Client: My target is a DUF4440 domain-containing protein from Actinomycetes. Its site is a stretch of strands and neighbouring loops, with both charged and nonpolar side chains.

The target sequence is: MPDSEREAELLDAERTLQAAQRAGDVAALDQLLVDQLIAIGPQGGKHTKREDLAAHRDRTSVIEELVEEELDLLVVGSTGVTFFLGRVAGVFDGGPFAARLRYTRTWIHDDAHGWRVLAAHISPV

The starting minibinder, 75 residues long, is: MKFKDLSIEEQIDILSKEIEEVLGDDAEGREIDPKFDDDGKVRNFFVIVPAKSWKETEEFSKKVYKIVKENFKKQ

Predicted starting complex, target first:
């Protein structure tokens, strides 16, 4: 499959993930994340897939606004990387937040599942 | 005149001054952008204050959220 087709699919997957995060859609997130996921949050904490889904399900993390300012993609074979920059606002641990954040996400592709996130790192800018 | 009836520029000026009063030098580099409802009216603002850590981001966000919220409540 050409890298340009996989790049277009990765763009769609990234935007689907953004929508699922805004909606708190645990079922959609579950399908977009591999079971082995490690995500590094803006405080440097490591989270598993189960912890990430639980935060959305329990509304410990709620994203109310997510505005994409930049998005870059790299695809090499079945590996993809997305580089998001944007403004994110919501509620975390009972308090509001608003910040400009960078997300680096490493994605893997297979024919059965399409693109799914393997790793993520979130940092404030 | 109520805050919600002011122009966006006037709203931003008020928020900017109040953020400066509360945060002092920490307000440097702040960004204030309107959020439009489906009817095209502004009922909230994105306000971002650069911070050295996520802990500061949380602290500044709480203060700024209160400033925005209280202005929309004023009569």
């Amino acid at each position: 499959m050409p890298d340009s087709e996989r790049e277009a699919e990765l763009l769609d997957a990234e935007r689907t993930l953004q929508a699922a995060q805004r909606a708190g859609d645990v079922a959609a997130l579950d399908q977009l994340l591999v079971d082995q996921l490690i995500a590094i949050g803006p405080q440097g904490g490591k989270h598993t897939k189960r912890e990430d889904l639980a935060a959305h399900r329990d509304r410990t993390s709620v994203i109310e606004e997510l505005v994409e300012e930049e998005l870059d993609l790299l695809v090499v074979g079945s590996t993809g990387v997305t580089f998001f920059l944007g403004r994110v606002a919501g509620v975390f641990d009972g308090g509001p937040f608003a910040a400009r954040l960078r997300y680096t996400r490493t994605w893997i592709h297979d024919d059965a599942h399409g693109w799914r996130v393997l790793a993520a790192h979130i940092s404030p800018v | 005149m109520k805050f919600k009836d002011l122009s966006i520029e006037e709203q931003i000026d008020i928020l900017s001054k109040e953020i400066e009063e509360v945060l002092g030098d920490d307000a440097e580099g702040r960004e204030i952008d309107p959020k439009f409802d489906d009817d095209g009216k502004v009922r909230n603002f994105f306000v971002i204050v650069p911070a050295k850590s996520w802990k500061e981001t949380e602290e500044f966000s709480k203060k700024v959220y209160k400033i925005v919220k209280e202005n929309f409540k004023k009569q």

Consultant: The binder faces that site with two strands and its second helix. All structures and outcomes here are computed predictions, with no assay behind them. Each design is compared with the template, meaning the best design so far, and edited positions are always the binder's.

Client: Take I to F at position 48 and K to E at position 62. I48, on the second strand, rests on target R87, A99 and R100, and K62, on the second helix, on target P96.

Consultant: That design is inferior by the score, so the start remains the template. No reliable pose emerges. The ring may fit poorly or the charge reversal may hurt, but the edits cannot be separated.

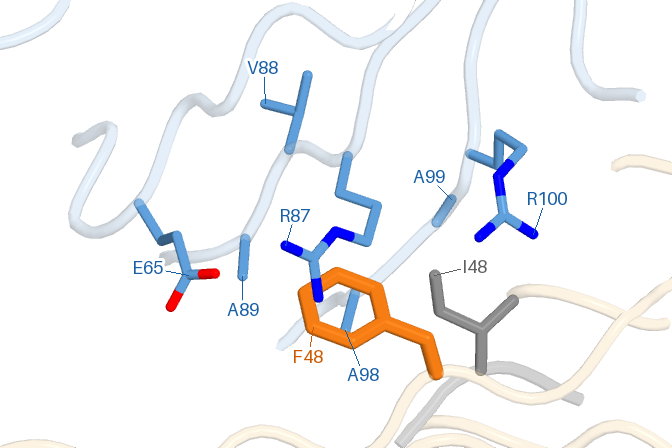
I to F at position 48 near target R87, A99 and R100, with the old side chain gray, the new one orange and target residues blue. The close-ups each come from a single predicted structure, whose polar contacts are dashed; the description keeps to bonds found in a majority of the models.

Client: What about K to H at position 35 with W to R at position 54? K35, on the first strand, forms a salt bridge with target E65. W54, on the second helix, lies against target P42, Q43, F97, A99, L101 and P124.

Consultant: By the score it is inferior, and its placement is uncertain. Plausibly, arginine suits that largely nonpolar patch badly, while mostly neutral histidine weakens the salt bridge.

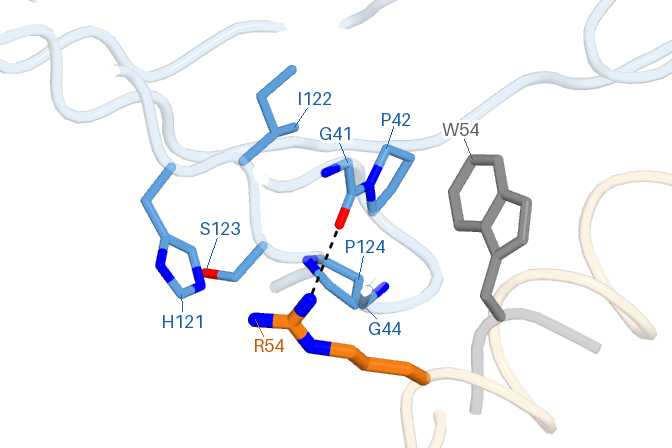
W to R at position 54, near target P42, I122 and P124.

Client: And E to Q at position 58? This helix residue only grazes target Q43, F92 and P96.

Consultant: The design is far superior by the score and becomes the template. Q58 hydrogen-bonds to the backbone of target F92 and G95 and rests against G95, while binder W54 trades target A99 for F92. The likely reason is that an amide can donate hydrogen bonds to backbone carbonyls, which a charged carboxylate cannot.

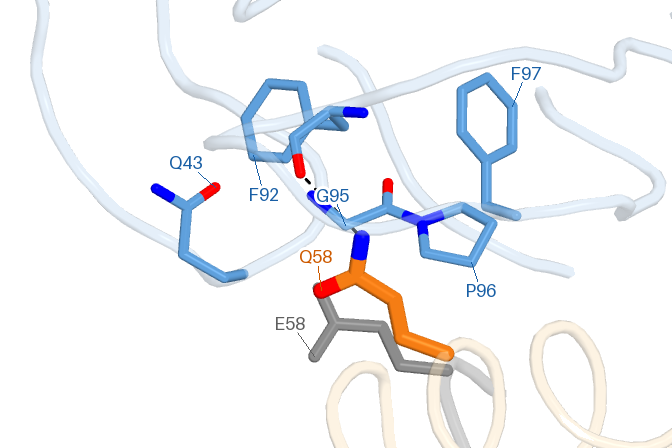
E to Q at position 58, beside target F92, G95 and P96.

Client: Consider E to L at position 31 and V to L at position 47. E31, on the first strand, pairs with target R100, and V47, on the second, brushes target A98.

Consultant: It comes out far inferior by the score, with no dependable pose. Leucine cannot form the salt bridge, a plausible cost, though the edit at 47 may contribute.

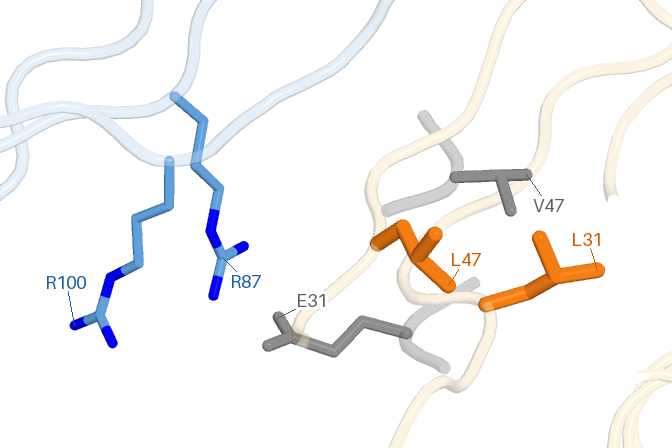
E to L at position 31 and V to L at position 47, with target R87 and R100.

Client: How about V to I at position 47 with Y to K at position 65? V47 brushes target A98, and Y65, on the second helix, has no lasting target contact in this template.

Consultant: This one is superior by the score, and both edits carry forward. K65 forms a salt bridge with target E64, while I47 still hardly reaches A98. Binder S61 moves its hydrogen bond from the backbone of target A98 to that of F97. The new charge pair may explain the gain, but neither edit appears alone.

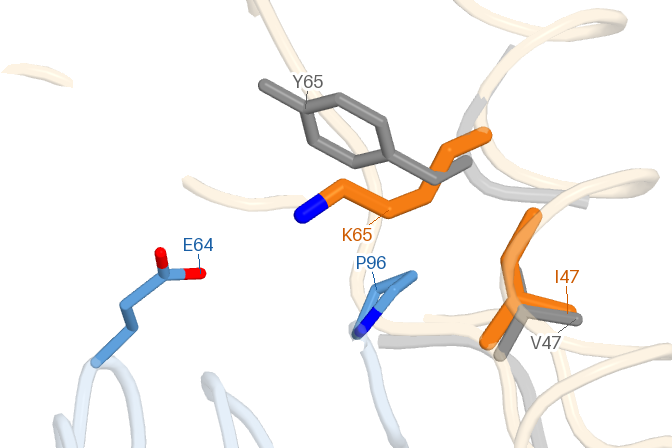
Y to K at position 65 and V to I at position 47, with target E64 and P96.

Client: Next is W to D at position 54 with T to K at position 57. W54 now covers target P42, Q43, F92, F97, L101 and P124. T57, a helical turn away, skims target F97, A98 and A99.

Consultant: By the score, that is far inferior, and the binder cannot be placed with confidence. A short acid probably leaves the nonpolar patch uncovered, and lysine's share is unclear.

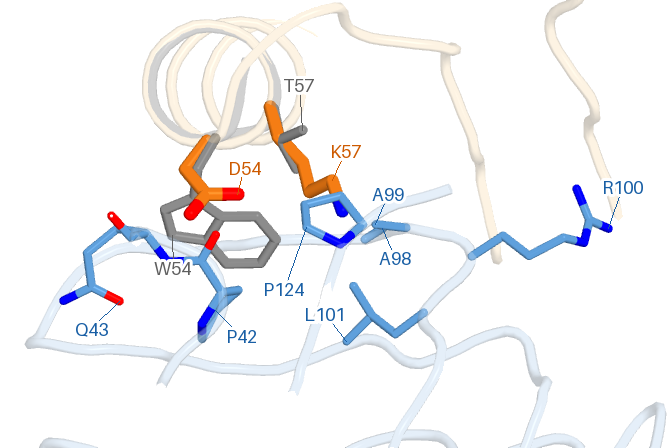
W to D at position 54 and T to K at position 57, laid onto the template's pose near target P42, A99 and L101.

Client: What of F to Y at position 46 with W to F at position 54? F46, on the second strand, lies on target E65, R87, V88 and A89, and W54 on its usual patch.

Consultant: The pair is inferior by the score. Y46 hydrogen-bonds to target E64 and touches E65, A89 and A98. F54 gains target D93 but loses L101 and P124. Poorer nonpolar coverage may outweigh the new hydrogen bond, though either edit could be responsible.

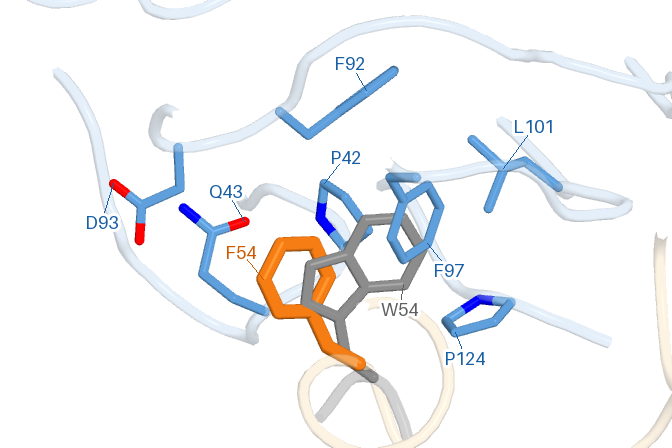
W to F at position 54, among target P42, F92, D93 and F97.

Client: And Q to M at position 58? In this template, Q58 hydrogen-bonds to the backbone of target F92, G95 and P96.

Consultant: The two are about level by the score, so Q58 stays. M58 nestles against target F92 and G95 without those bonds. Packing may substitute for them, and the earlier gain here may partly reflect removing a negative charge.

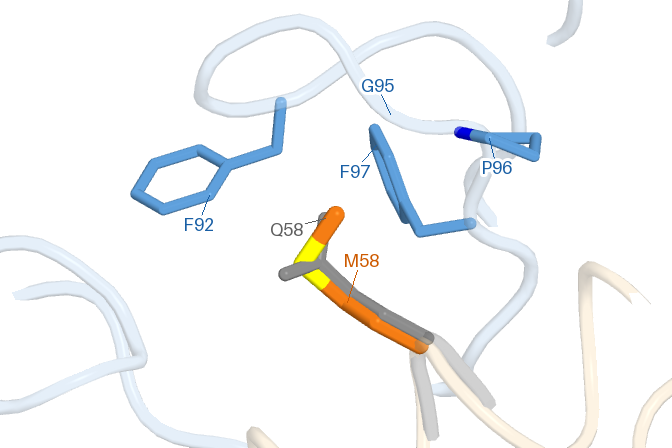
Q to M at position 58, beside target F92, G95 and P96.

Client: What does W to F at position 54 do alone? W54 touches target P42, Q43, F92, F97, L101 and P124.

Consultant: It leaves the design inferior by the score. F54 meets the same target residues, so its contacts alone do not explain this, although binder S61 loses its bond to target F97. Tryptophan's larger ring probably fills the space better.

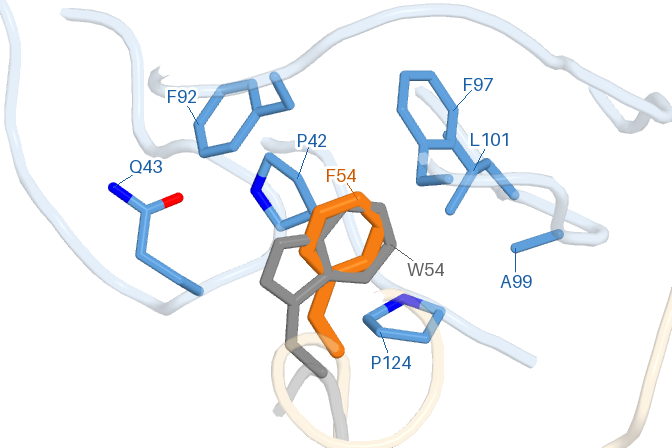
W to F at position 54, facing target F92, F97, L101 and P124.

Client: Suppose F to E at position 46 accompanies W to F at position 54. F46 sits on target E65, R87, V88 and A89, and W54 on the patch around target F97.

Consultant: Then the design is far inferior by the score and lacks a trustworthy pose. The drop exceeds that for F54 alone, which implicates E46. It presumably gives up aromatic packing and brings a like charge near target E65.

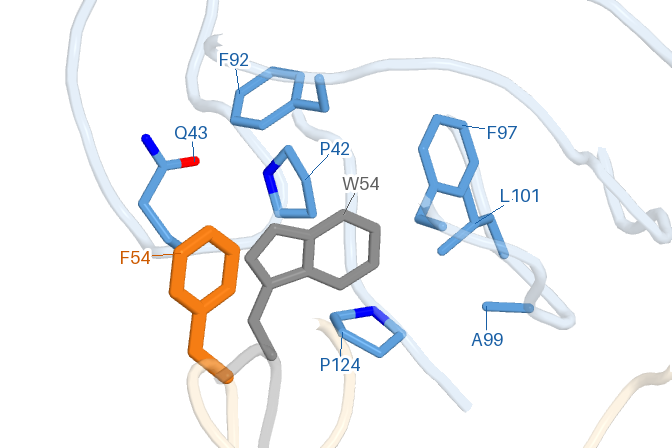
W to F at position 54, laid onto the template's pose near target P42, F97 and L101.

Client: Now take E to F at position 31 and W to K at position 54. E31 pairs with target R100, and W54 spans the patch that includes target F92 and L101.

Consultant: Far inferior by the score, with no settled placement. The likely costs are a lost salt bridge and a charge on a nonpolar surface, in unknown proportions.

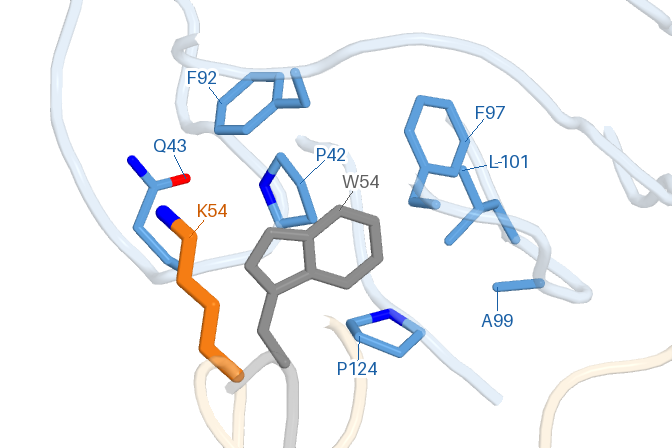
W to K at position 54, laid onto the template's pose near target F92, F97 and P124.

Client: What about F to W at position 46 with I to S at position 48? F46 contacts target E65, R87, V88 and A89, and I48 contacts target R87, A98 and A99.

Consultant: This design is also far inferior by the score, and its pose is unresolved. Tryptophan may crowd the target strands, or small, polar serine may leave a gap.

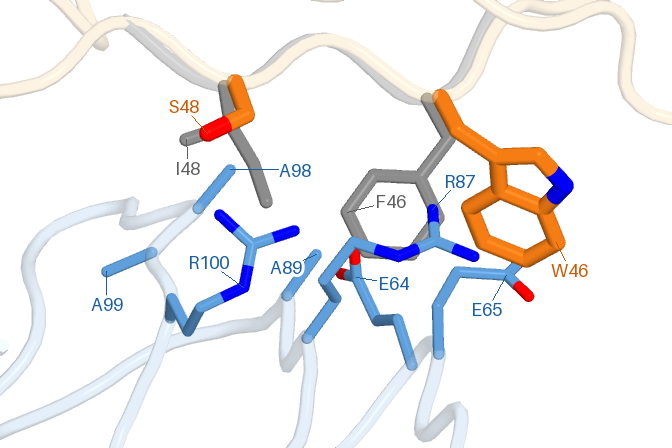
F to W at position 46 and I to S at position 48, laid onto the template's pose near target E65, R87 and A99.

Client: And W to E at position 54 by itself? The tryptophan lies against target P42, Q43, F92, F97, L101 and P124.

Consultant: That single edit makes the design far inferior by the score, and no convincing pose remains. Phenylalanine costs less here, which suggests that the patch favors a nonpolar ring. Burying a carboxylate means stripping away its water with little in return.

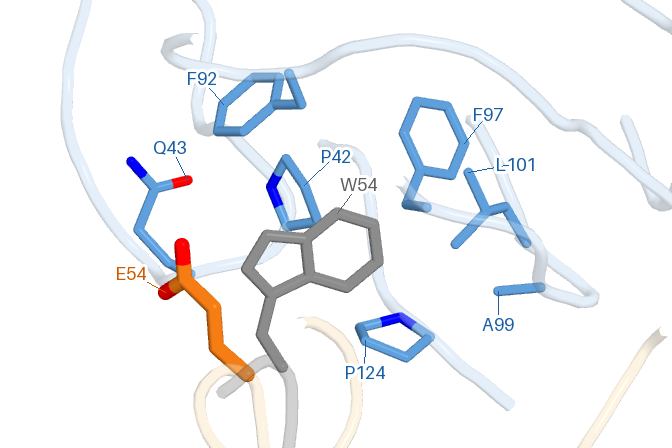
W to E at position 54, laid onto the template's pose near target F97, L101 and P124.

Client: Consider W to F at position 54 with Q to R at position 58. W54 covers that same patch, and Q58 bonds to the target backbone at F92, G95 and P96.

Consultant: By the score the result is far inferior, with no clear placement. Since F54 alone costs less, arginine appears to add harm, perhaps because it is too long or too charged to lie against this loop.

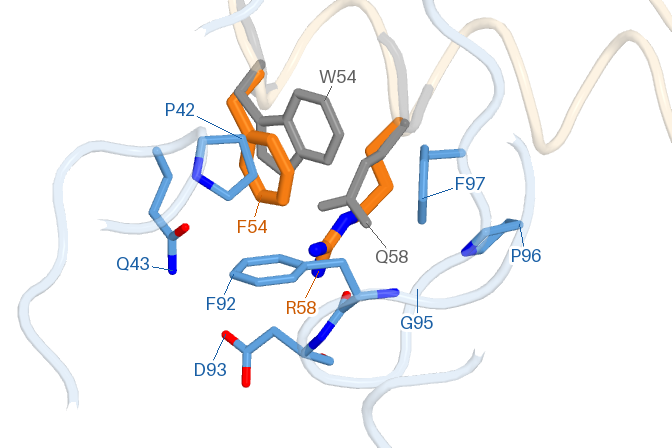
W to F at position 54 and Q to R at position 58, laid onto the template's pose near target F92, G95 and F97.

Client: How do F to N at position 46 and I to W at position 48 fare? F46 rests on target E65, R87, V88 and A89, and I48 on target R87, A98 and A99.

Consultant: Together they are inferior by the score. N46 keeps only target E65, while W48 adds V88 and A89 to the contacts at 48. Binder E31 switches from target R100 to R87, and binder W54 loses target L101. The big ring seems to cover vacated surface at the price of disturbing other contacts.

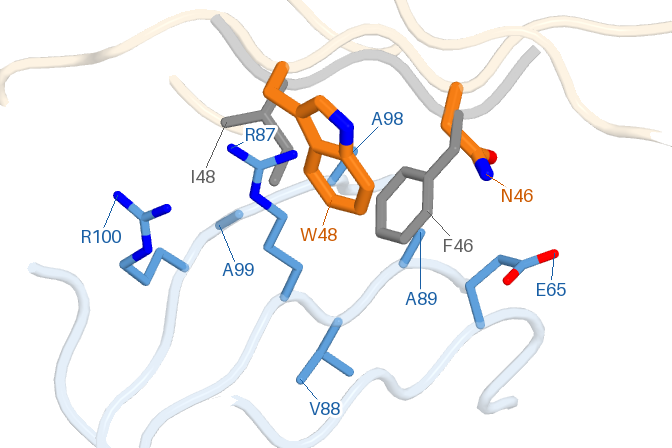
I to W at position 48 and F to N at position 46, over target E65, R87, V88 and A89.

Client: What about D to E at position 13 with K to I at position 35? D13, on the first helix, has no lasting target contact. K35 lies along target E65 and forms a salt bridge with it.

Consultant: Superior by the score, so both edits enter the template. E13 makes no stable contact either. I35 leans on target E65, whose salt bridge passes to binder R43. Binder I48 regains target R100, and binder S61 its bond to target A98. Sharing packing and charge pairing between two residues may help, though neither edit is isolated.

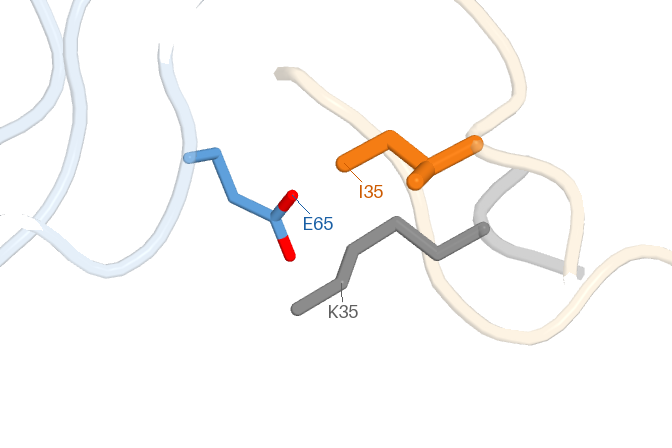
K to I at position 35, beside target E65.

Client: Take D to S at position 33 with I to V at position 48. D33, on the first strand, forms a salt bridge with target R87, and I48 touches target R87, A99 and R100.

Consultant: Against the new template, it is inferior by the score. S33 holds target R87 by a hydrogen bond only, and V48 no longer reaches R100. Both smaller side chains plausibly give up some grip.

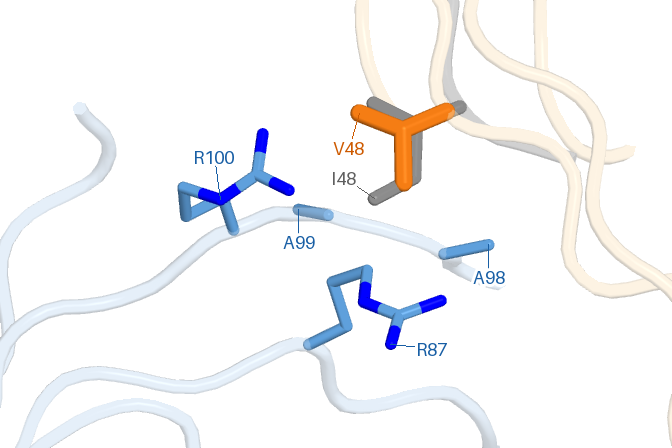
I to V at position 48, near target R87, A99 and R100.

Client: And R to K at position 43 with I to L at position 48? R43, on the second strand, pairs with target E65, and I48 rests on target R87, A99 and R100.

Consultant: That proves inferior by the score. K43 scarcely reaches target E65, while L48 keeps isoleucine's contacts and adds A98. Binder F46 loses target V67, and binder S61 its bond to target A98. The missing salt bridge is a likely cost, though leucine also tends to suit strands less well than isoleucine.

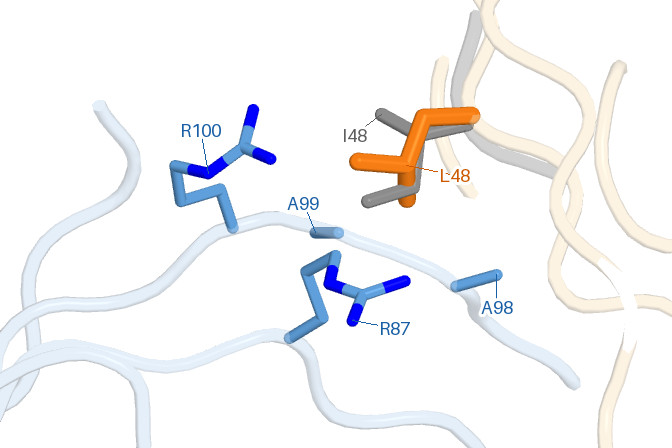
I to L at position 48, near target R87, A98, A99 and R100.

Client: Which design is best overall?

Consultant: The current template, which is far superior to the start by the score and has a confidently predicted interface. It carries E13, I35, I47, Q58 and K65.

Its sequence is: MKFKDLSIEEQIEILSKEIEEVLGDDAEGREIDPIFDDDGKVRNFFIIVPAKSWKETQEFSKKVKKIVKENFKKQ

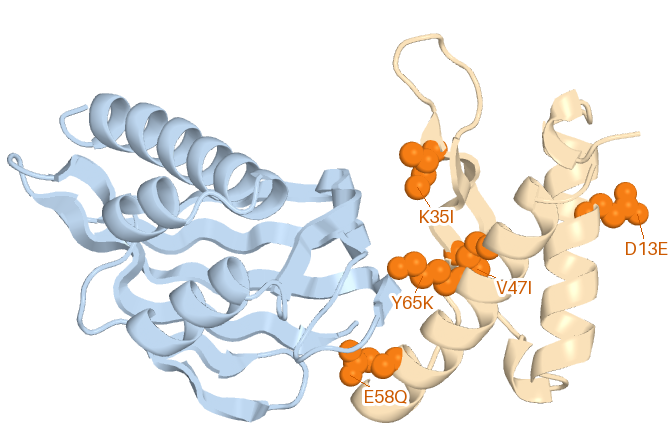
The whole final complex, with the target pale blue, the binder pale orange and side chains that differ from the start as orange spheres.

Client: So what does this target want from a binder?

Consultant: The predictions favor a nonpolar core: tryptophan at binder position 54 on the patch around target F97 and L101, with binder F46 and I48 across the target strands. At position 58 they favor neutral glutamine or methionine against the loop holding target F92 and G95.

Around that core they favor complementary charges, with binder E31, D33, R43 and K65 meeting target R100, R87, E65 and E64 respectively, and binder I35 resting on target E65. They disfavor charge or a smaller ring at 54, charge at 58, and an acid at 46. Resizing 46 or 48 and leaving those target charges unpaired also look unfavorable, though that evidence comes from combined edits.